Researcher: This site on a polyketide cyclase from Eubacteriales mixes greasy side chains with polar and charged ones. A nanobody has to cover the former without stripping the latter of water and leaving them unpaired.

The target sequence is: MESMQKEIAKAFLQGVVTDKVREVYDLYTLPDFKHHNGFFSGDRESLLQGMIQSNEMFPNKKLTIKLAVAESPYVTVFSHVQITEGKEAAVVHIYRFKGEKIAEMWDISQEVSKDSPNKNGVF

The starting nanobody is: DVQLVESGGGLVQPGGSLRLSCAASGRTFILSVMGWFRQAPGKEREFIGAINLSNGRTYYALSEYGRFTISRDNSKNTLYLQMNSLRPEDTAVYYCAAFRFGVSAAGAFSAYWGQGTLVTVSS

A model of the two together, with the target as the first chain:
Amino acid sequence: MESMQKEIAKAFLQGVVTDKVREVYDLYTLPDFKHHNGFFSGDRESLLQGMIQSNEMFPNKKLTIKLAVAESPYVTVFSHVQITEGKEAAVVHIYRFKGEKIAEMWDISQEVSKDSPNKNGVF
Amino acid sequence: DVQLVESGGGLVQPGGSLRLSCAASGRTFILSVMGWFRQAPGKEREFIGAINLSNGRTYYALSEYGRFTISRDNSKNTLYLQMNSLRPEDTAVYYCAAFRFGVSAAGAFSAYWGQGTLVTVSS
Repeated sequence: MESMQKEIAKAFLQGVVTDKVREVYDLYTLPDFKHHNGFFSGDRESLLQGMIQSNEMFPNKKLTIKLAVAESPYVTVFSHVQITEGKEAAVVHIYRFKGEKIAEMWDISQEVSKDSPNKNGVF
Repeated sequence: DVQLVESGGGLVQPGGSLRLSCAASGRTFILSVMGWFRQAPGKEREFIGAINLSNGRTYYALSEYGRFTISRDNSKNTLYLQMNSLRPEDTAVYYCAAFRFGVSAAGAFSAYWGQGTLVTVSS
């Protein structure tokens, strides 16, 4: 269960930054899927539209998974998101599953800064 | 939080020109990108183009090919869409959108939308 949930979370994240966003959203999320952030209204459709619009505006956006850990029903995925030249972030997504479907999502992000004193960077 | 108001729509003859304006107010310092979309009757909303507010770089949908130009005023609170060589198929409601960088639900931006301004191209 944990292994399948982890692979689904990774597949979802890789898919939603591409032209397959509707397909993976419909395949992997529950009808009452909800999300937590400071930017969207929290319902299923508002995030889907935000992803579609972002993919249209930035078609070369890239998401690279750095690590994923699971303790069922939760999966945490740490990613590098590159939106356009000079605009990139470290993002942590946390998913709660019901079986093999995503029921709930949280995300926390920070922008990658060139002026950071940390010689190890954010990754 | 952020409000967008479009203006400048109206009736124009084929081959004519029109300039749309989008006034942004509120917490505009959080915005990273502003752009234009349109929706013709019975059709899906279509991306026109956008501007990166930090560096002024513009990006246009390929189908547009130089008839439309995006610019902004020196205060960076008003976005313009200059439309030239207008055709009947450009008839649509034109929407201004603004996007906040640092929103990273799988790389999605949250959007603020205006109410739209109608452009009618007919003889």

Modeller: All structures and binding effects here are computed, and none is tested by experiment. Numbering runs sequentially along each chain, without an antibody scheme. Mutations are always in the binder, and each trial is compared with the parent, the best design so far.

Researcher: The first trial, in the CDR3 loop, changes alanine 106 to isoleucine, phenylalanine 109 to threonine and alanine 111 to histidine. Ala106 hydrogen-bonds through its backbone to target His93, Phe109 rests on target Phe58 and Ile83, and Ala111 has no regular partner. Does this reduce predicted affinity?

Modeller: Yes, affinity seems to decrease. No reliable pose emerges, so the cause is unclear.

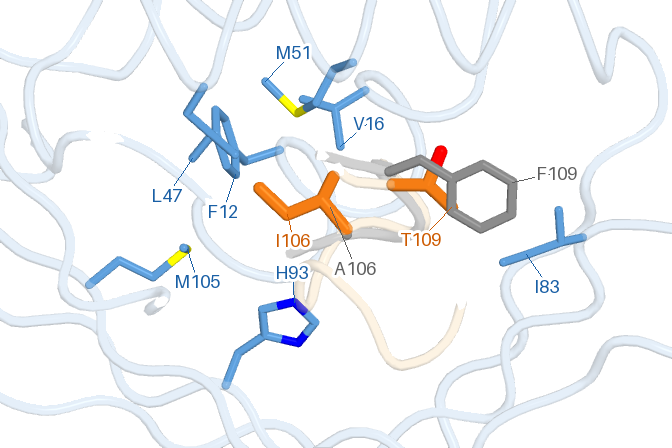
Alanine 106 to isoleucine and phenylalanine 109 to threonine near target Ile83 and His93, with old side chains gray, new ones orange and target residues blue. Here and below, any dashes link polar atoms that lie close in one sampled model; some don't hold up in repeat predictions, and the text doesn't count them.

Researcher: Binder Val103 grazes target Phe39, and the backbone of binder Gly107 bonds to target Ser54 and Lys61. Do valine 103 to isoleucine and glycine 107 to glutamine weaken binding?

Modeller: Yes, they are predicted to. The binder's placement is too uncertain to say why.

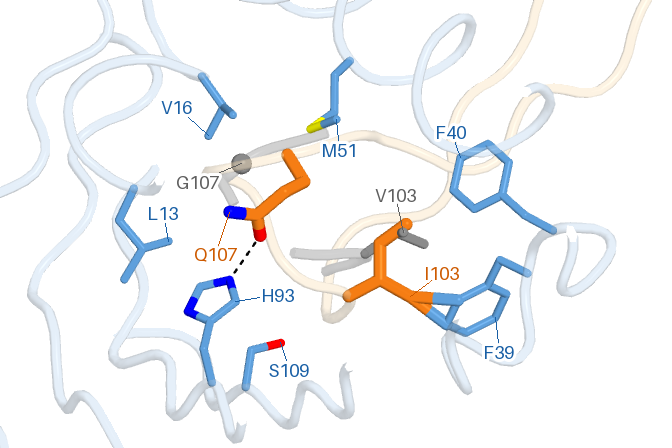
Glycine 107 to glutamine and valine 103 to isoleucine, with target Phe39, Met51 and His93.

Researcher: Now glycine 107 to glutamine comes with valine 33 to aspartate and serine 104 to methionine. Gly107 has those same bonds, Val33 in CDR1 touches target Met57 and Phe58, and Ser104 skims target Asp107. True or false: this variant binds less tightly than the parent.

Modeller: False; it is predicted to bind more tightly and becomes the parent. The pose shifts, Asp33 forms a salt bridge with target Lys87, and Gln107 meets target Val17, Val81 and Ile83, while Met104 makes only glancing contacts. Binder Arg57 also pairs with target Asp115. Matched charges may help, but no single mutation can be credited.

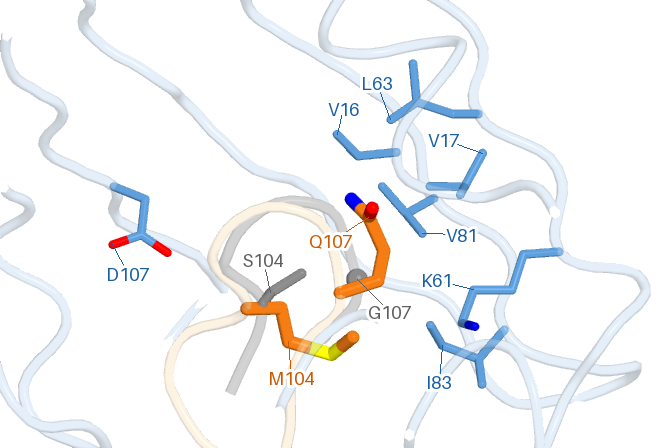
Serine 104 to methionine and glycine 107 to glutamine, with target Val17, Val81, Ile83 and Asp107.

Researcher: Binder Ala105 now brushes target His93 and Asp107. Does alanine 105 to serine favour binding or disfavour it?

Modeller: The prediction favours it, so it stays. Ser105 lightly touches target Val81, Val91 and Ser109, and binder Gln107 gains a hydrogen bond to target His93. The benefit may therefore be indirect.

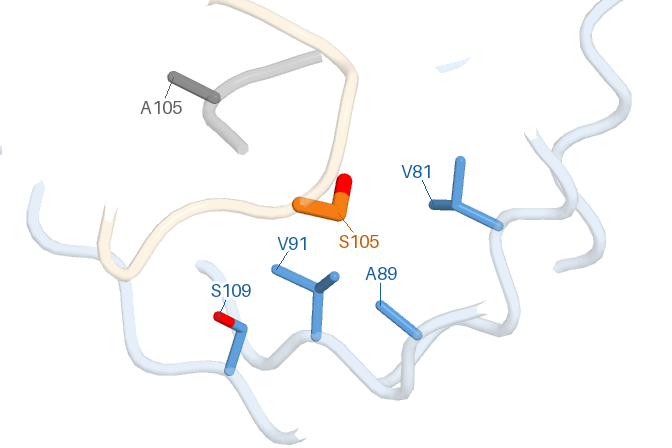
Alanine 105 to serine near target Val81, Val91 and Ser109, with the old binder overlaid on the new pose.

Researcher: Binder Phe101 lies against target Ile83 and Lys87, while binder Ser110 just reaches target Phe40 and Gln53. Can a variant with phenylalanine 101 to tryptophan and serine 110 to phenylalanine out-bind the parent?

Modeller: No, it is expected to fall short. Trp101 adds target Phe58, and Phe110 covers target Phe39 and Phe40, but binder Phe109 loses its backbone bond to target Gly50. The larger rings may unseat the loop.

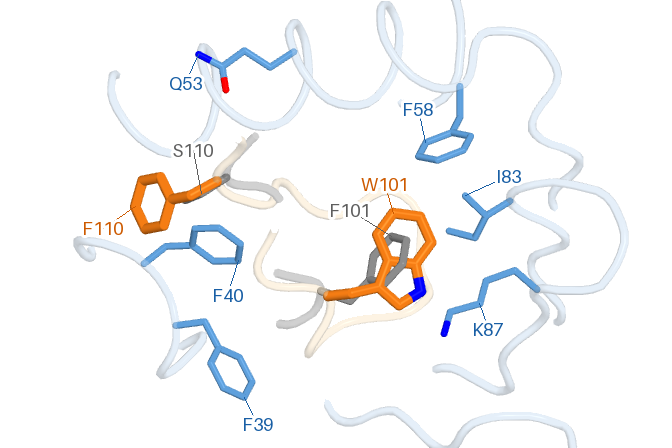
Phenylalanine 101 to tryptophan and serine 110 to phenylalanine, with target Phe39, Phe40, Phe58 and Lys87.

Researcher: The backbone of binder Ala111 hydrogen-bonds to target Gln53. Does alanine 111 to valine reduce affinity?

Modeller: Yes, computed affinity decreases. Val111 leans on target Gln53 and Met57, which perhaps fails to repay the lost hydrogen bond.

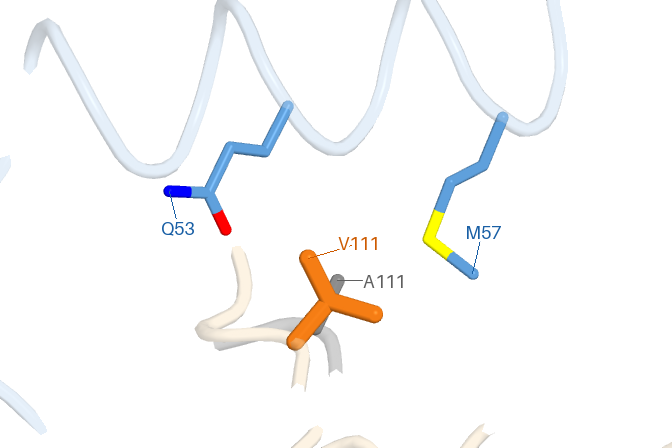
Alanine 111 to valine, with target Gln53 and Met57.

Researcher: Binder Met104 only grazes target Asn37, Asp107 and Ser109. Does methionine 104 to alanine weaken binding?

Modeller: No, it strengthens predicted binding and is carried forward. Ala104 settles against target Phe39. A long, greasy side chain probably earns little among those polar neighbours.

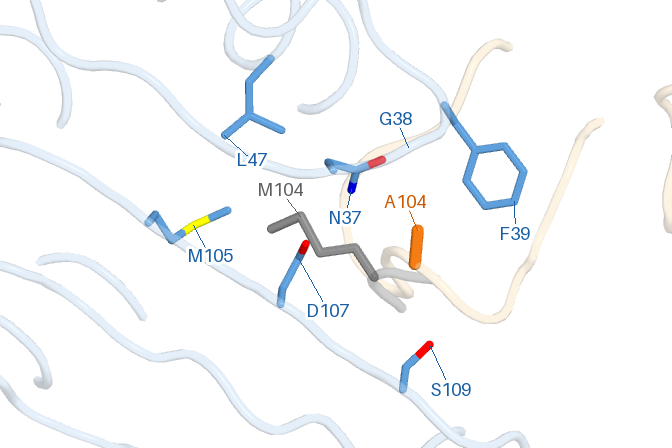
Methionine 104 to alanine, with target Asn37, Phe39 and Asp107.

Researcher: Alanine 111 to valine returns alongside alanine 108 to valine. Ala108 contacts target Phe40, Gly50 and Met51, and Ala111 touches and bonds to target Gln53. True or false: this variant binds less tightly than the parent.

Modeller: False; modelled binding is tighter, and both are kept. In a shifted pose, Val108 makes a backbone bond to target Gly50 and lies along target Gln53, Ser54 and Met57. Val111 meets the same helix at Gln53 and Met57. Since Val111 alone hurts an earlier parent, the gain plausibly comes from Val108 or from the pairing.

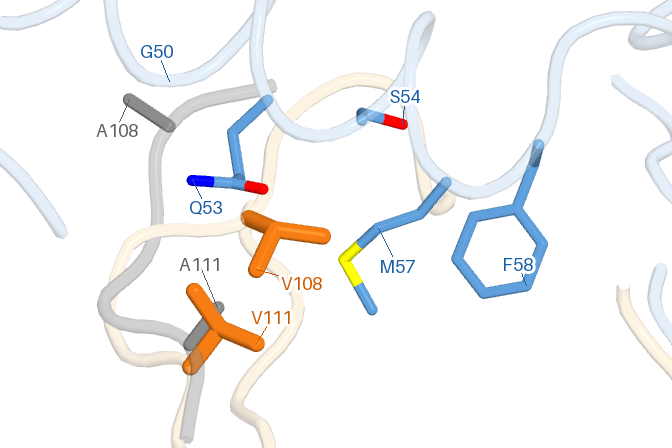
Alanine 108 to valine and alanine 111 to valine near target Gly50, Gln53 and Met57, with the old binder overlaid on the new pose.

Researcher: Next are glycine 102 to glutamate, valine 103 to aspartate and valine 111 to alanine. Gly102 skims target Phe39 and Phe40, Val103 contacts target Phe39 and Asp107, and Val111 sits on target Gln53 and Met57. Do they favour binding or disfavour it?

Modeller: They strongly disfavour it in the prediction. The binder moves, Glu102 meets target Phe39, the Asp103 backbone bonds to target Ser109, and Ala111 hardly reaches the helix. Two carboxylates may be poorly suited to an aromatic patch beside an acidic residue.

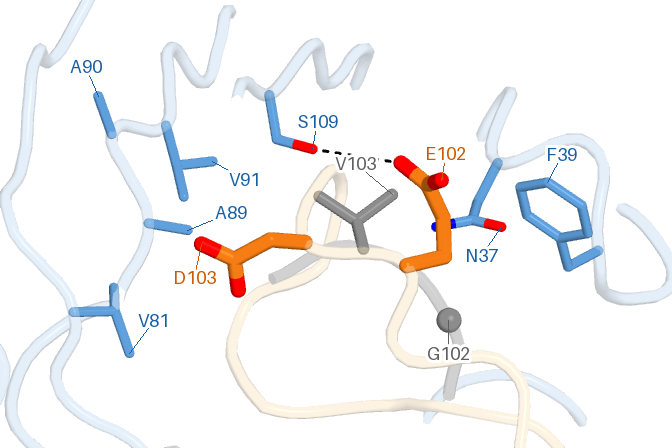
Valine 103 to aspartate and glycine 102 to glutamate, with target Asn37, Phe39 and Ser109.

Researcher: With binder Val103 still on target Phe39 and Asp107, can the valine 103 to tyrosine variant out-bind the parent?

Modeller: No, it is predicted to fall far short. Tyr103 lies over target Ile83 and Ala89 instead, hydrogen-bonding to target Lys87 and Glu111. The pose shifts, breaking backbone bonds from binder Tyr60 and Ser105 to target Thr84 and Ser54, respectively. Accommodating the ring apparently costs more than its contacts return.

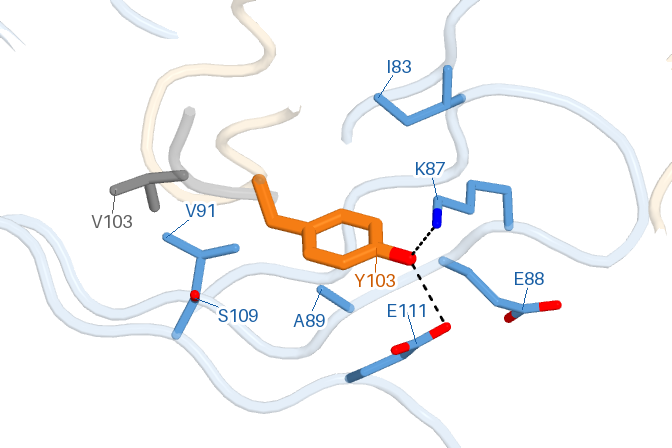
Valine 103 to tyrosine, with target Ile83, Lys87 and Glu111.

Researcher: Binder Phe101 sits against target Phe58, Ile83 and Lys87, and binder Gly102 brushes target Phe39 and Phe40. Do phenylalanine 101 to methionine and glycine 102 to alanine reduce affinity?

Modeller: Yes, computed affinity drops sharply. Met101 keeps the same partners and Ala102 presses on target Phe39, but the pose moves and binder Val103 leaves that ring. The loop may need glycine's flexibility, phenylalanine's shape or both.

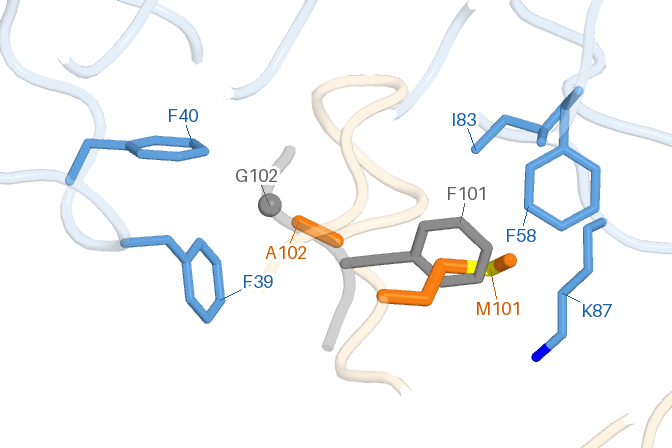
Phenylalanine 101 to methionine and glycine 102 to alanine, with target Phe39, Phe58 and Ile83.

Researcher: Binder Ala106 makes faint contact with target Gly50, Met51 and Ser54. Does alanine 106 to tryptophan weaken binding?

Modeller: Yes, the predicted loss is large. Trp106 reaches a mostly hydrophobic pocket lined by target Leu13, Val17, Val81, Ile83, Val91 and His93. Its backbone bonds to target Ser54, while binder Ser105 loses its hold on target Ser54 and Ile83. The rigid indole may displace its neighbours.

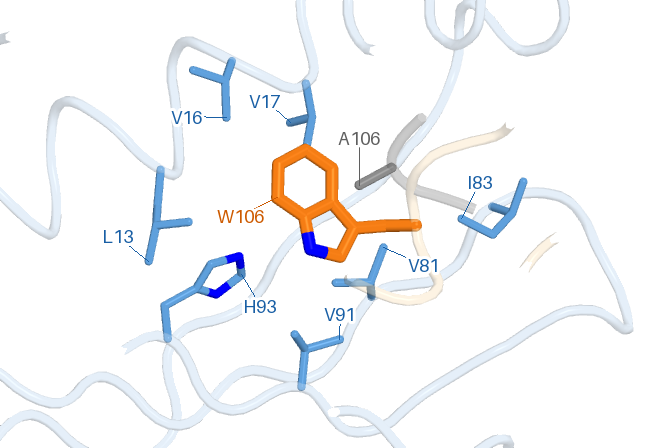
Alanine 106 to tryptophan, with target Leu13, Val17, Val81 and His93.

Researcher: Consider valine 103 to aspartate with valine 108 to leucine. Val103 touches target Phe39 and Asp107, while Val108 bonds to target Gly50 and lines target Gln53, Ser54 and Met57. True or false: this variant binds less tightly than the parent.

Modeller: True, according to the prediction. Asp103 stays on target Phe39, but the pose changes and Leu108 ends up by target Asn37, Phe40 and Leu47. Either the added charge or the lost helix contacts could be responsible.

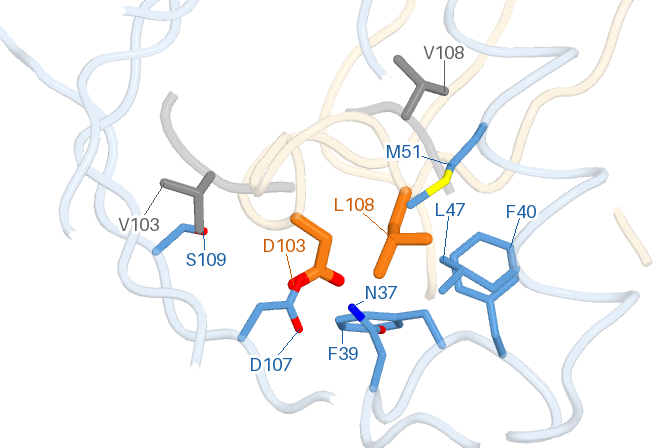
Valine 108 to leucine and valine 103 to aspartate near target Phe39, Phe40 and Leu47, with the old binder overlaid on the new pose.

Researcher: Binder Phe99 rests on target Met57 and Phe58, and binder Ala106 still skims target Gly50, Met51 and Ser54. Do phenylalanine 99 to tryptophan and alanine 106 to methionine favour binding or disfavour it?

Modeller: They greatly favour modelled binding, giving a new parent. Trp99 keeps both partners, Met106 reaches target Val81 and His93, and binder Arg57 gains a hydrogen bond to target Ser113. Flexible methionine may fit the pocket better than tryptophan does, though the broader ring at 99 could equally explain the gain.

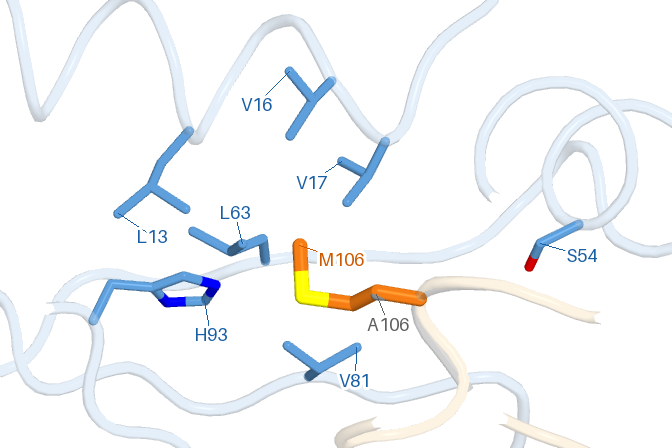
Alanine 106 to methionine, with target Val17, Val81 and His93.

Researcher: Binder Phe109 now lies on target Phe39 and Phe40. Can the phenylalanine 109 to leucine variant out-bind the parent?

Modeller: No, the prediction is roughly a tie, so the parent stands. Leu109 covers both rings, suggesting that aromaticity is dispensable here.

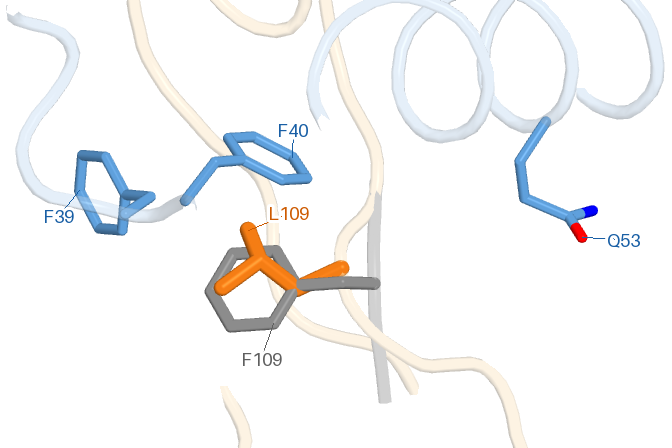
Phenylalanine 109 to leucine, with target Phe39 and Phe40.

Researcher: Starting from those same contacts, does phenylalanine 109 to lysine reduce affinity?

Modeller: No, computed affinity seems steady, and the parent is unchanged. Lys109 lies along target Phe40 and hydrogen-bonds to the backbone of target Phe39. Its hydrocarbon stem and polar tip may together substitute for the ring.

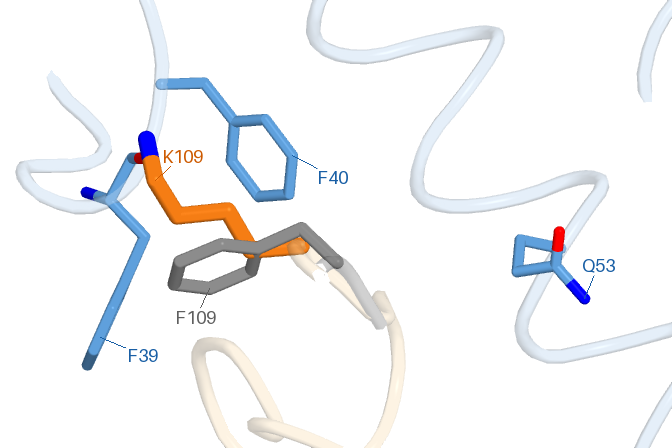
Phenylalanine 109 to lysine, with target Phe39 and Phe40.

Researcher: Binder Phe101 contacts target Phe58, Ile83 and Lys87, and binder Gly102 grazes target Phe39. Do phenylalanine 101 to isoleucine and glycine 102 to histidine weaken binding?

Modeller: Yes, predicted binding is much weaker. Ile101 retains only target Ile83. His102 bonds to target Asn37 and covers target Phe39 and Phe40, while binder Val103 moves away from target Phe39 and Asp107. Both lost ring contacts and crowding may contribute.

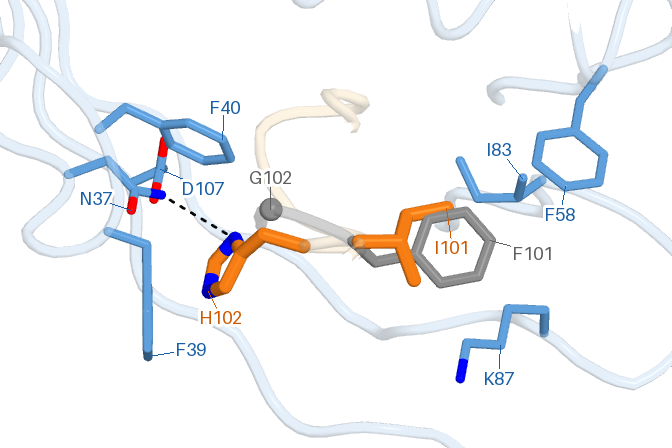
Phenylalanine 101 to isoleucine and glycine 102 to histidine, with target Asn37, Phe39, Phe58 and Ile83.

Researcher: Which design is best overall?

Modeller: The one carrying Asp33, Trp99, Ala104, Ser105, Met106, Gln107, Val108 and Val111. It is predicted to bind far better than the start, with a confidently modelled interface.

Its sequence is: DVQLVESGGGLVQPGGSLRLSCAASGRTFILSDMGWFRQAPGKEREFIGAINLSNGRTYYALSEYGRFTISRDNSKNTLYLQMNSLRPEDTAVYYCAAWRFGVASMQVFSVYWGQGTLVTVSS

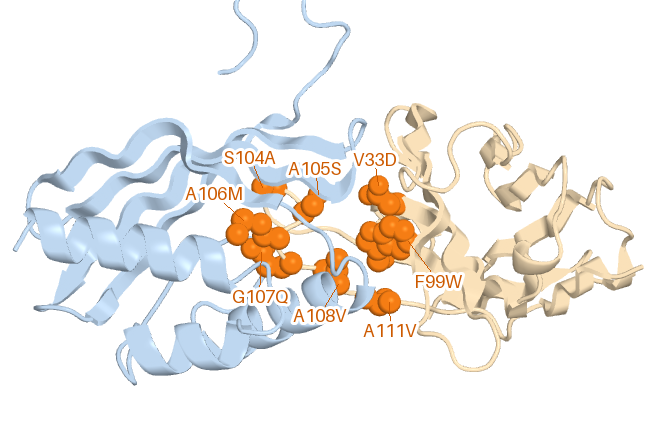
The final complex, with the target pale blue, the binder pale orange and side chains that differ from the start as orange spheres.

Researcher: What does this target want from a binder?

Modeller: The predictions favour a largely hydrophobic CDR3 supported by charge pairs, with binder Asp33 facing target Lys87 and binder Arg57 facing target Asp115. Aromatic rings at binder positions 37, 47, 99 and 101 cover the patch around target Met57 and Phe58.

Within the binder's loop, they favour glycine at 102, valine at 103, small residues at 104 and 105, and flexible methionine at 106. Binder Gln107 ends up hydrogen-bonded to target Asn37, and valines at binder 108 and 111 together line the helix around target Gln53. Several of these preferences rest on combined mutations. Binder position 109 is permissive, taking phenylalanine, leucine or lysine.

The predictions argue against tyrosine at binder 103 and tryptophan at 106, despite their extensive contacts. They also caution against aspartate at 103 and against replacing binder Phe101 or Gly102, although none of those mutations appears alone. Added contact seems most useful when the rest of the loop stays well seated.